Designing a minibinder against the lasso peptide biosynthesis B2 protein

A phenylalanine on a β-strand marks this site on the lasso peptide biosynthesis B2 protein from Solirubrobacterales, offering an aromatic ring to a helical minibinder of 94 residues. All structures and outcomes described here are computed predictions, and none comes from an experiment.

Target sequence: MRRRPEIADARAAWWTWRAVRDVRAQLRAGAVRDVRVPAPPAVPERAGRAVRLILRRESPSCFERSLVLQRWLAAQGQPVDLIVGTEGGARGNFTAHAWLDGESQPDGHRYVEMLRLAP

Starting binder: MKKKKRKKVFQKNEDNLQILRAIVDNAENYYEEDSSGDKKRAKKMRKRLKRLYKGFLRGIEESLKEYEENGEEDSPEYKSLREARDILEEILRD

This is the structural model for those sequences.
Amino acid sequence: MRRRPEIADARAAWWTWRAVRDVRAQLRAGAVRDVRVPAPPAVPERAGRAVRLILRRESPSCFERSLVLQRWLAAQGQPVDLIVGTEGGARGNFTAHAWLDGESQPDGHRYVEMLRLAP
Amino acid sequence: MKKKKRKKVFQKNEDNLQILRAIVDNAENYYEEDSSGDKKRAKKMRKRLKRLYKGFLRGIEESLKEYEENGEEDSPEYKSLREARDILEEILRD
């Protein structure tokens, strides 16, 4: 019985590993609007812990991470928008960041929302 | 600056460029809710993006100079920074 949750975690982890690489390859090859994140496996919501662990270990960009996590959450019935924001400007102190609606931002950052992408 | 610090700056520049491309690719769709008002907002967004691109280009040029001063012109990071510079210069030419 306990192996079923561990199998679900392993499937989610393998999917996340593949999805990061797939998204990264697509972003290098073409337009961002054409990126398609592969469908995650049908596994319980708690397997999201494995998704987050692999995302942490694989060190994707914030945009790559947000795309993969958005797709996972949508498949779990929890659609959230992907937000892209910028801080700073023409003085050479530009910073850009991508995150999911509802996530906390690091202290001291006041990003201006530039783009919002539905799942 | 130290090699480790240069690699962190390189990765940040790559992440910023990826996000700027995403914004450009989607800017017109993001602001097409009201054709007259959304067109004005899209134009303002594009002007703001050009200002941000110019700032980012200056940062990339500073990073390229650092690599050159340390004799690292053959590194993959330097090559990627040159490609990023070329992309931004083309965008700003439009």
């Amino acid at each position: 019985m306990r192996r079923r949750p561990e199998i679900a975690d392993a499937r989610a982890a393998w999917w996340t590993w593949r999805a990061v690489r797939d998204v990264r390859a697509q972003l290098r090859a073409g337009a961002v609007r054409d990126v398609r994140v592969p469908a995650p496996p049908a596994v319980p919501e708690r397997a999201g812990r494995a998704v987050r662990l692999i995302l942490r270990r694989e060190s994707p960009s914030c945009f790559e991470r947000s795309l993969v996590l958005q797709r996972w959450l949508a498949a779990q019935g929890q659609p959230v928008d992907l937000i892209v924001g910028t801080e700073g400007g023409a003085r050479g102190n530009f910073t850009a960041h991508a995150w999911l609606d509802g996530e906390s931002q690091p202290d001291g950052h006041r990003y201006v929302e530039m783009l919002r992408l539905a799942p | 600056m130290k090699k480790k610090k240069r690699k962190k700056v390189f990765q940040k520049n790559e992440d910023n460029l990826q996000i700027l491309r995403a914004i450009v690719d989607n800017a017109e769709n993001y602001y097409e809710e009201d054709s007259s008002g959304d067109k004005k907002r899209a134009k303002k967004m594009r002007k703001r993006l050009k200002r941000l691109y110019k700032g980012f280009l200056r940062g990339i040029e500073e990073s390229l100079k650092e690599y050159e001063e340390n004799g690292e012109e053959d590194s993959p990071e330097y090559k990627s920074l040159r490609e990023a510079r070329d992309i931004l210069e083309e965008i700003l030419r439009d």

That residue is the target's Phe94, met by Asn16 from the binder's first helix and Leu52 from its second. The first helix also covers target Phe63, Val84, Ala96 and the loop around Val32, and both helices reach target Met114. Each mutant is made from and compared with the reference, the best design so far, beginning with the starting binder.

With S80D, the binder likely ranks below the reference. Ser80 lies on the binder's third helix with no lasting target contact, and the aspartate mutant cannot be placed reliably on the target. The contacts do not explain the loss, although aspartate is generally a poor helix former.

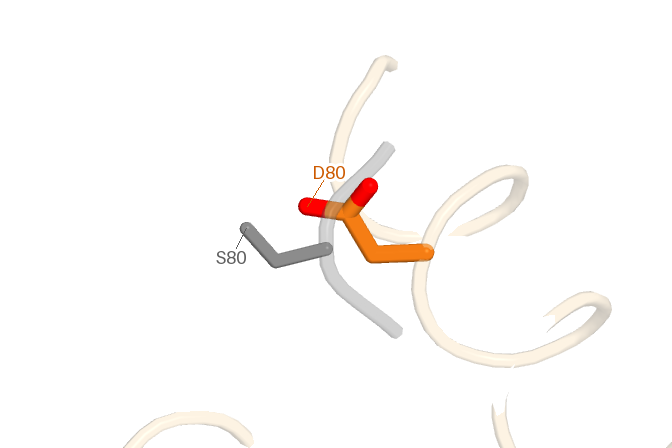
S80D, with no target residue near enough to draw; close-ups show the old side chain in gray, the new in orange and target residues in blue. These views use one predicted model apiece and draw its polar contacts as dashes; the text follows the consensus of the predictions, so the two can differ.

Were the binder to take on Q18H/I19L, the predicted result would be about the same binding. On the first helix, Gln18 hydrogen bonds to target Ser61 and Glu64 and touches Phe63, whereas histidine rests against target Leu27. Leucine at 19 keeps isoleucine's contacts with target Ala96 and His97 and adds Phe63 and Val84. Binder Glu14 gains a salt bridge to target Arg28, but some contacts with target Val32 and Leu115 go. Gains and losses may cancel, and the reference stays.

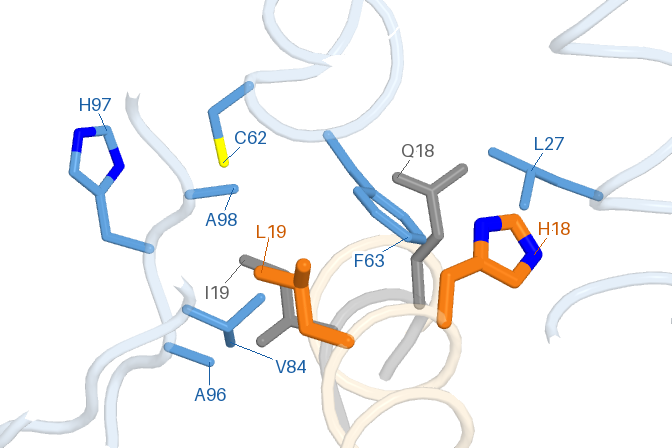
Q18H/I19L among target Leu27, Phe63, Val84, Ala96 and His97.

The computed binding verdict on A22G/Y30F is that it worsens. In the reference, binder Ala22 sits against target Val32 and Phe63, and binder Tyr30 lies along target Met114, Leu115 and Arg116. The mutant yields no dependable complex. Glycine removes a packing methyl and loosens helices, while phenylalanine lacks tyrosine's hydroxyl, so either edit could be responsible.

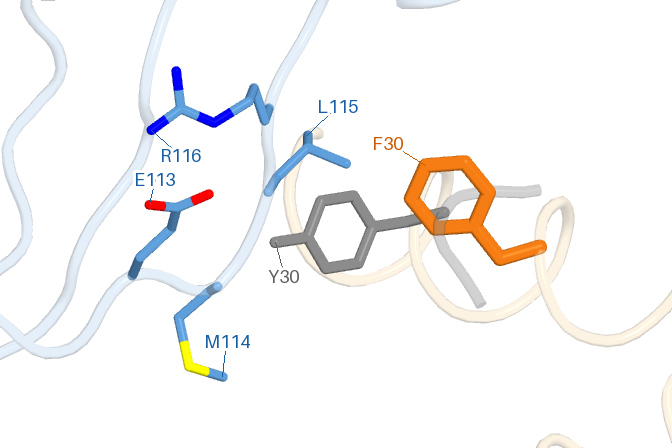
Y30F, laid onto the earlier design's pose, beside target Glu113 to Arg116.

The D15L/N16Q mutant's predicted binding underperforms the reference. Binder Asp15 only grazes target Ser61, while its neighbour Asn16 touches target Phe94 and hydrogen bonds to the Ala96 backbone. The edits remove a charge and lengthen an amide side chain, but the mutant's placement is too uncertain to show what either does.

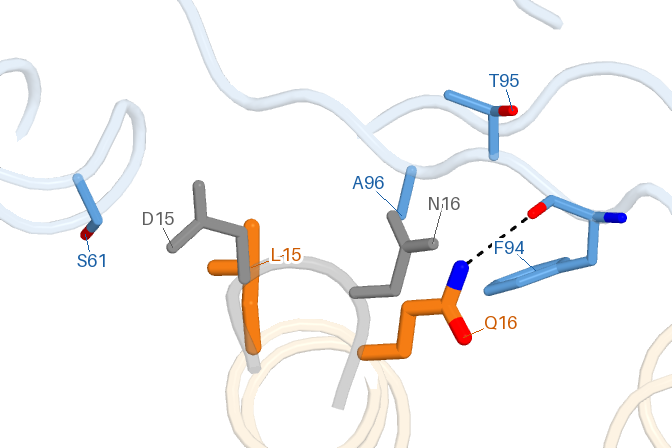
D15L/N16Q near target Ser61, Phe94, Thr95 and Ala96.

What N26W/Y30A is expected to do is lower affinity. Binder Asn26 and Tyr30 both lean on target Leu115, and the tyrosine also covers the residues on either side of it. No clear binding mode emerges for the mutant. Tryptophan may be too bulky here, or alanine may leave the target's strand uncovered.

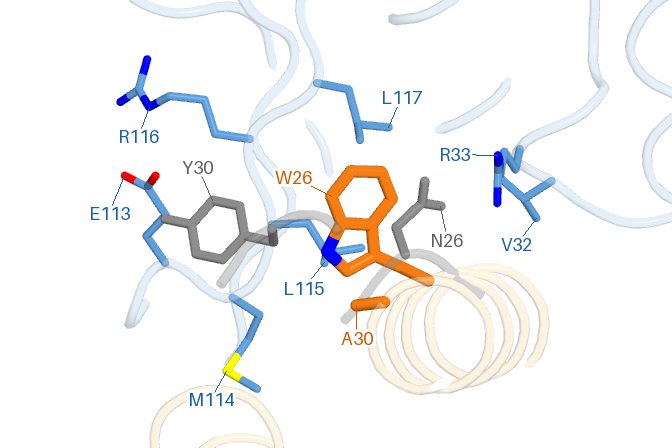
N26W/Y30A with target Val32, Arg33 and Glu113 to Leu117.

With L49R, the binder likely ranks alongside the reference. On the second helix, Leu49 touches target Met114, while arginine instead hydrogen bonds to the backbone of target Glu113. Packing shifts around it: binder Ile23 and Met45 leave target Met114, and binder Tyr53 takes it up. The position seems to tolerate a long polar side chain, but the edit is not kept.

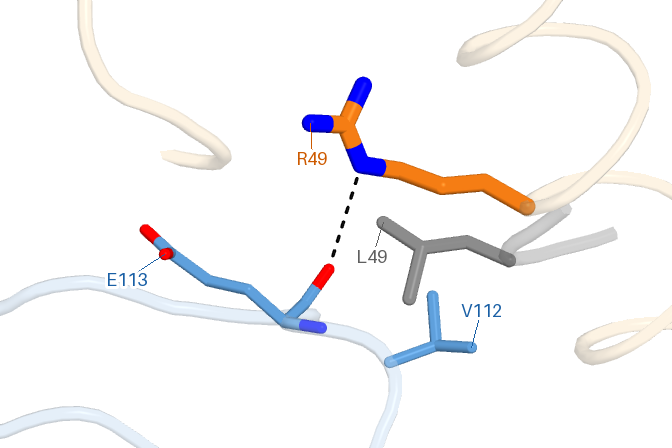
L49R near target Val112 and Glu113, with the old binder laid onto the new pose.

Were the binder to take on I19V, the expected result would be a loss of binding. Binder Ile19 rests on target Ala96 and His97, and with valine the model finds no convincing complex. Since this lone edit removes just one carbon, the position probably needs the reach of a longer side chain.

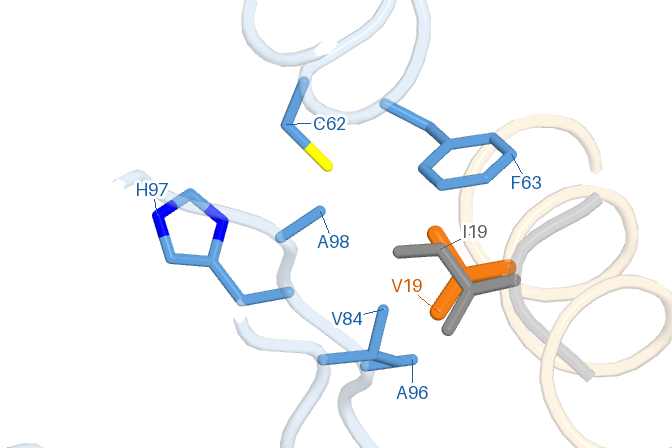
I19V facing target Phe63, Val84, Ala96 and His97.

For N16L/L49F, the modelled verdict is weaker binding. Leucine cannot make the side-chain hydrogen bond from binder Asn16 to the target's Ala96 backbone, and phenylalanine puts a rigid ring where binder Leu49 meets target Met114. Either could hurt, and there is no trustworthy structure of the bound mutant to separate them.

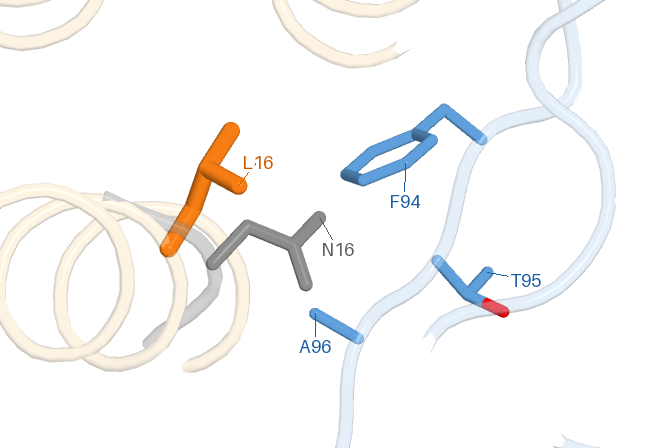
N16L beside target Phe94, Thr95 and Ala96.

The N16W/G55H mutant is predicted to underperform the reference in binding. Tryptophan replaces the small amide bonded to target Ala96, and histidine replaces a second-helix glycine that skims target Gly89, Ala90 and Gly92. How the mutant would sit is unresolved, though crowding at either place is a plausible cause.

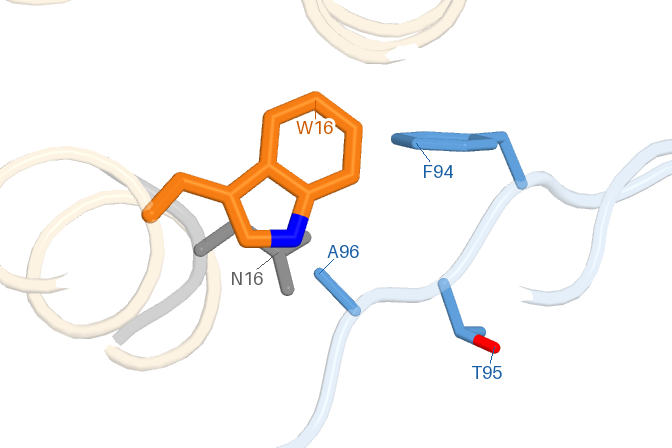
N16W beside target Phe94, Thr95 and Ala96.

As for what R51S does, it leaves predicted affinity about unchanged. Arginine and serine at this second-helix position both merely brush target Ala90, which suggests that the long charged side chain adds little in this design. The starting binder remains the reference.

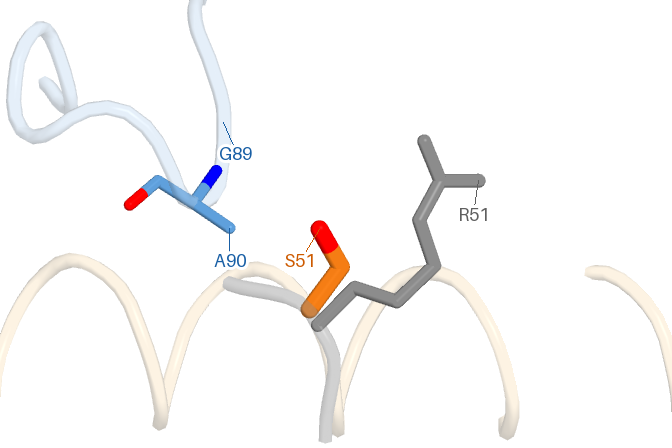
R51S near target Gly89 and Ala90.

With N16Q/V24H, the binder likely ranks above the reference. Gln16 keeps the hydrogen bond to the target's Ala96 backbone and moves its packing from target Phe94 to Thr95 and Ala96. Binder Asp15 now settles on target Ser61, and binder Arg48 bonds to the backbone of target Thr86. Binder position 24 has no persistent target contact as valine or histidine. Because N16Q also appears in the losing D15L/N16Q pair, the partner edit seems to matter, and glutamine alone cannot take the credit. Both edits are carried forward.

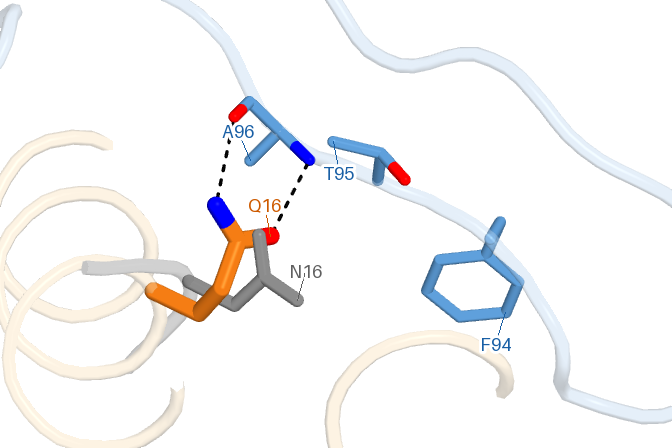
N16Q beside target Phe94, Thr95 and Ala96.

Were the binder to take on Q18H/F56L, the predicted result would be improved binding. His18 keeps glutamine's contact with target Leu27 but gives up those with Ser61, Phe63 and Glu64, hydrogen bonds included. On the second helix, Leu56 only grazes target Phe94, which phenylalanine had touched fully. The benefit may be indirect, since binder Glu14 gains a salt bridge to target Arg28 and binder Ile19 reaches target Phe63. Both edits enter the reference, their separate shares unknown.

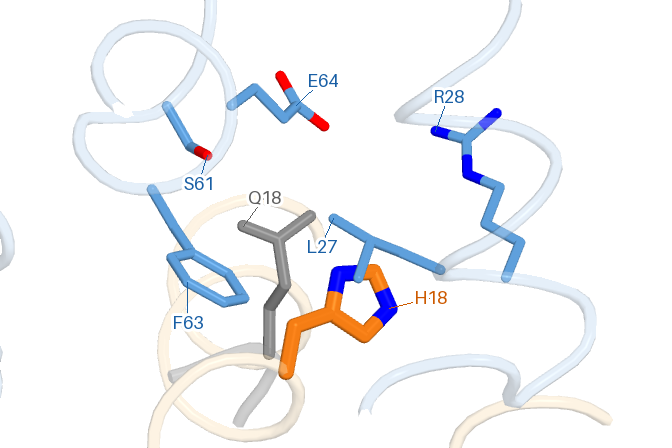
Q18H among target Leu27, Arg28, Ser61, Phe63 and Glu64.

The computed verdict on I19L/D25V is improved binding. Binder Ile19 touches target Phe63 and Ala96, and leucine, which branches farther from the backbone, extends this to Val84 and His97. Binder Val25 keeps aspartate's contacts with target Val32 and Arg33, including a backbone hydrogen bond to Arg33. Fuller packing at 19 and a nonpolar neighbour for target Val32 may both help, though I19L brings no net gain in its earlier pairing with Q18H. Both edits are kept.

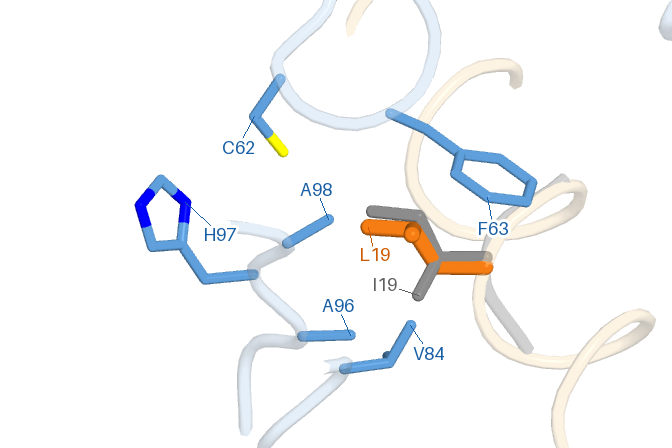
I19L facing target Phe63, Val84, Ala96 and His97.

The R21H/L52T mutant's modelled binding falls short of the reference. Histidine at 21 touches target Val32, as arginine does. Threonine at 52 holds on to target Phe94 but loses leucine's contact with Thr86, and binder Arg48 loses its hydrogen bonds to that same threonine, although binder Leu49 picks up target Met114. A looser hold on target Thr86 could explain the result, but R21H may contribute too.

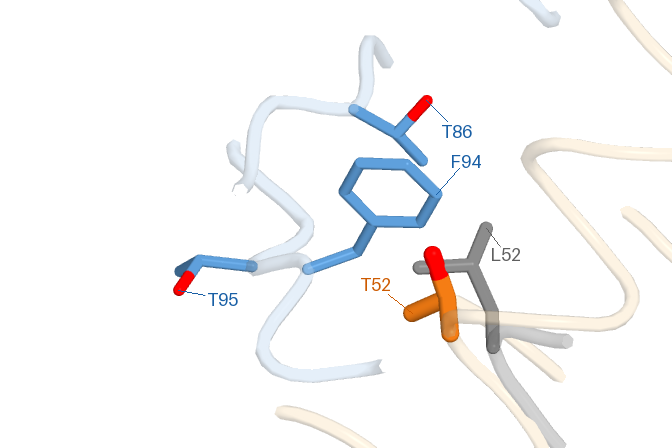
L52T near target Thr86, Phe94 and Thr95.

What Q16K does to this binder is raise its predicted affinity. Gln16 lies against target Thr95 and Ala96 and bonds to the Ala96 backbone, whereas lysine lies against target Phe94 and bonds to that residue's backbone. Its long hydrocarbon stem and terminal amine appear well suited to this double role. Binder Leu20 also reaches target Phe94, binder Arg48 bonds to the backbone of target Gly88, and binder Leu52 meets target Met114. These gains seem to outweigh the contacts that binder Glu14 and His18 lose with target Arg28, salt bridge included. Lys16 joins the reference.

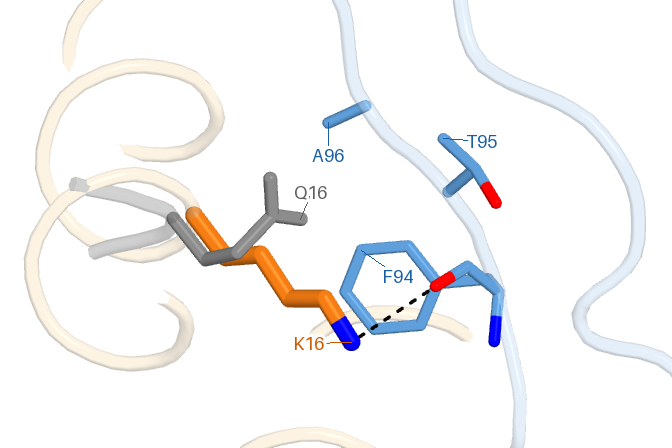
Q16K beside target Phe94, Thr95 and Ala96.

With R21H, the binder likely ranks far below the reference. Arg21, on the first helix, rests on target Val32. Histidine touches target Leu27 and Phe63 as well, but the binder as a whole sits differently, so these are not simple additions to the old interface. The flexible arginine may support an arrangement that a short, rigid ring does not, which also fits the loss with R21H/L52T.

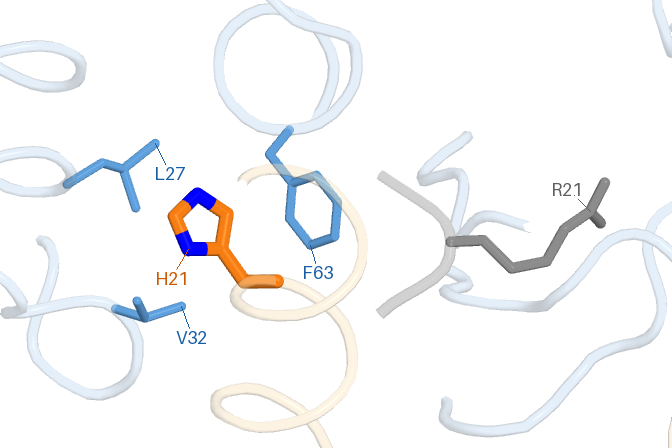
R21H with target Leu27, Val32 and Phe63, the old binder laid onto the new pose.

Were the binder to take on G55A, essentially no change in binding would be expected. Glycine makes only glancing contact with target Gly92 and Phe94, and alanine's methyl settles against both. There appears to be room for a small side chain but little to gain, and the reference keeps glycine.

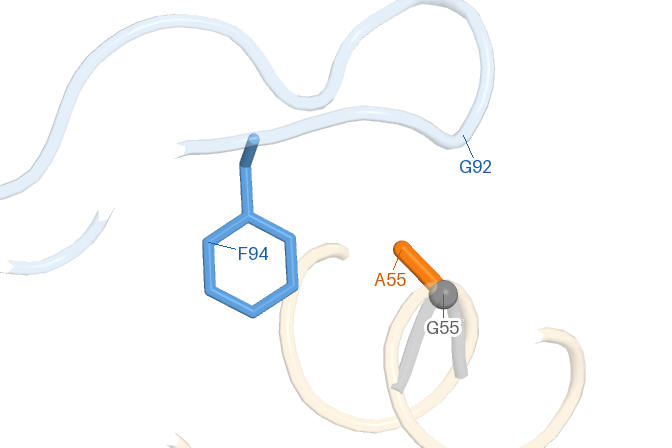
G55A next to target Gly92 and Phe94.

For K16Q/N29A, the predicted verdict is worsened binding. Glutamine returns from target Phe94 to Ala96, binder Leu20 and Leu56 lose target Phe94, and binder Leu52 loses target Met114. The contacts with target Arg28 come back, apparently without compensating. Binder position 29 has no stable target contact either way. The reversal at 16 is the likelier cause, as it mirrors Q16K, but N29A is not tested alone.

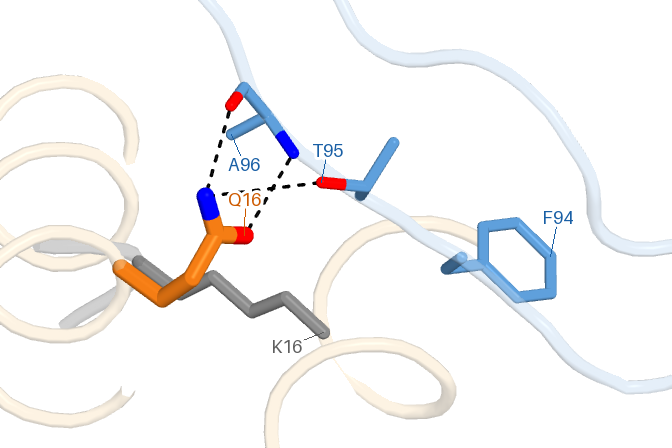
K16Q beside target Phe94, Thr95 and Ala96.

The N29A/M45K mutant's computed binding underperforms the reference. Binder Ala29 just brushes target Arg33. On the second helix, Met45 covers target Val112 and Met114, while lysine retains only Met114, and binder Leu52 slips off that methionine. A charge may suit this nonpolar patch poorly, although N29A, shared with the previous losing mutant, cannot be cleared. Neither edit is kept.

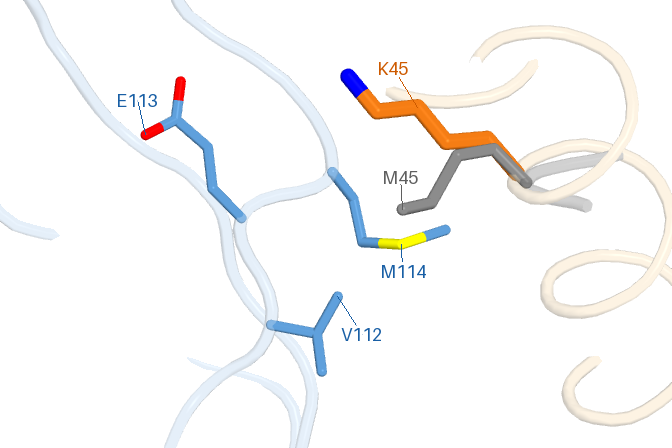
M45K near target Val112, Glu113 and Met114.

The best design overall is the reference established by Q16K. It differs from the start by N16K/Q18H/I19L/V24H/D25V/F56L, is predicted to bind far better, and has an interface modelled with confidence.

Final binder: MKKKKRKKVFQKNEDKLHLLRAIHVNAENYYEEDSSGDKKRAKKMRKRLKRLYKGLLRGIEESLKEYEENGEEDSPEYKSLREARDILEEILRD

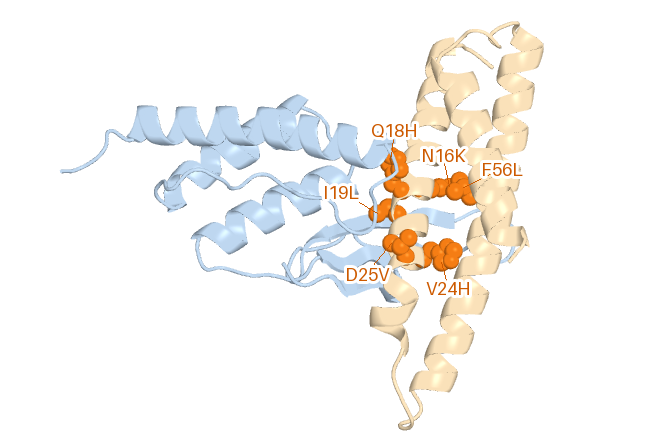
The whole final complex, with the target in pale blue, the binder in pale orange and side chains that differ from the start as orange spheres.

The predictions favor a binder that covers this target's nonpolar side chains while hydrogen bonding to its exposed backbone. Around target Phe94, they favor lysine at binder position 16, the only gain traced to a lone edit, supported by leucines at 20, 52 and 56. The patch formed by target Phe63, Val84, Ala96 and His97 calls for a hydrophobic residue with the reach of leucine or isoleucine at binder position 19, with Ala22 and Ile23 nearby on the same helix. Binder His18 meets target Leu27, and binder Arg21 and Val25 hold target Val32.

Around target Met114, the favored design uses binder Ile23, Tyr30, Met45 and Leu52 for packing, with Asn26 against target Leu115. Hydrogen bonds run from binder Tyr30 to target Glu113, from binder Tyr31 to the target's Met114 backbone, and from binder Arg48 to target Thr86 and Gly88. Binder positions 49, 51 and 55 show some latitude, accepting arginine, serine and alanine respectively in the designs where they are tried.

The predictions argue most strongly against histidine at binder position 21, and also against valine at 19 and aspartate at 80, away from the interface. On the weaker evidence of paired edits, they discourage leucine or tryptophan at 16, glycine at 22, tryptophan at 26, replacing Tyr30, and polar substitutes for Met45 or Leu52.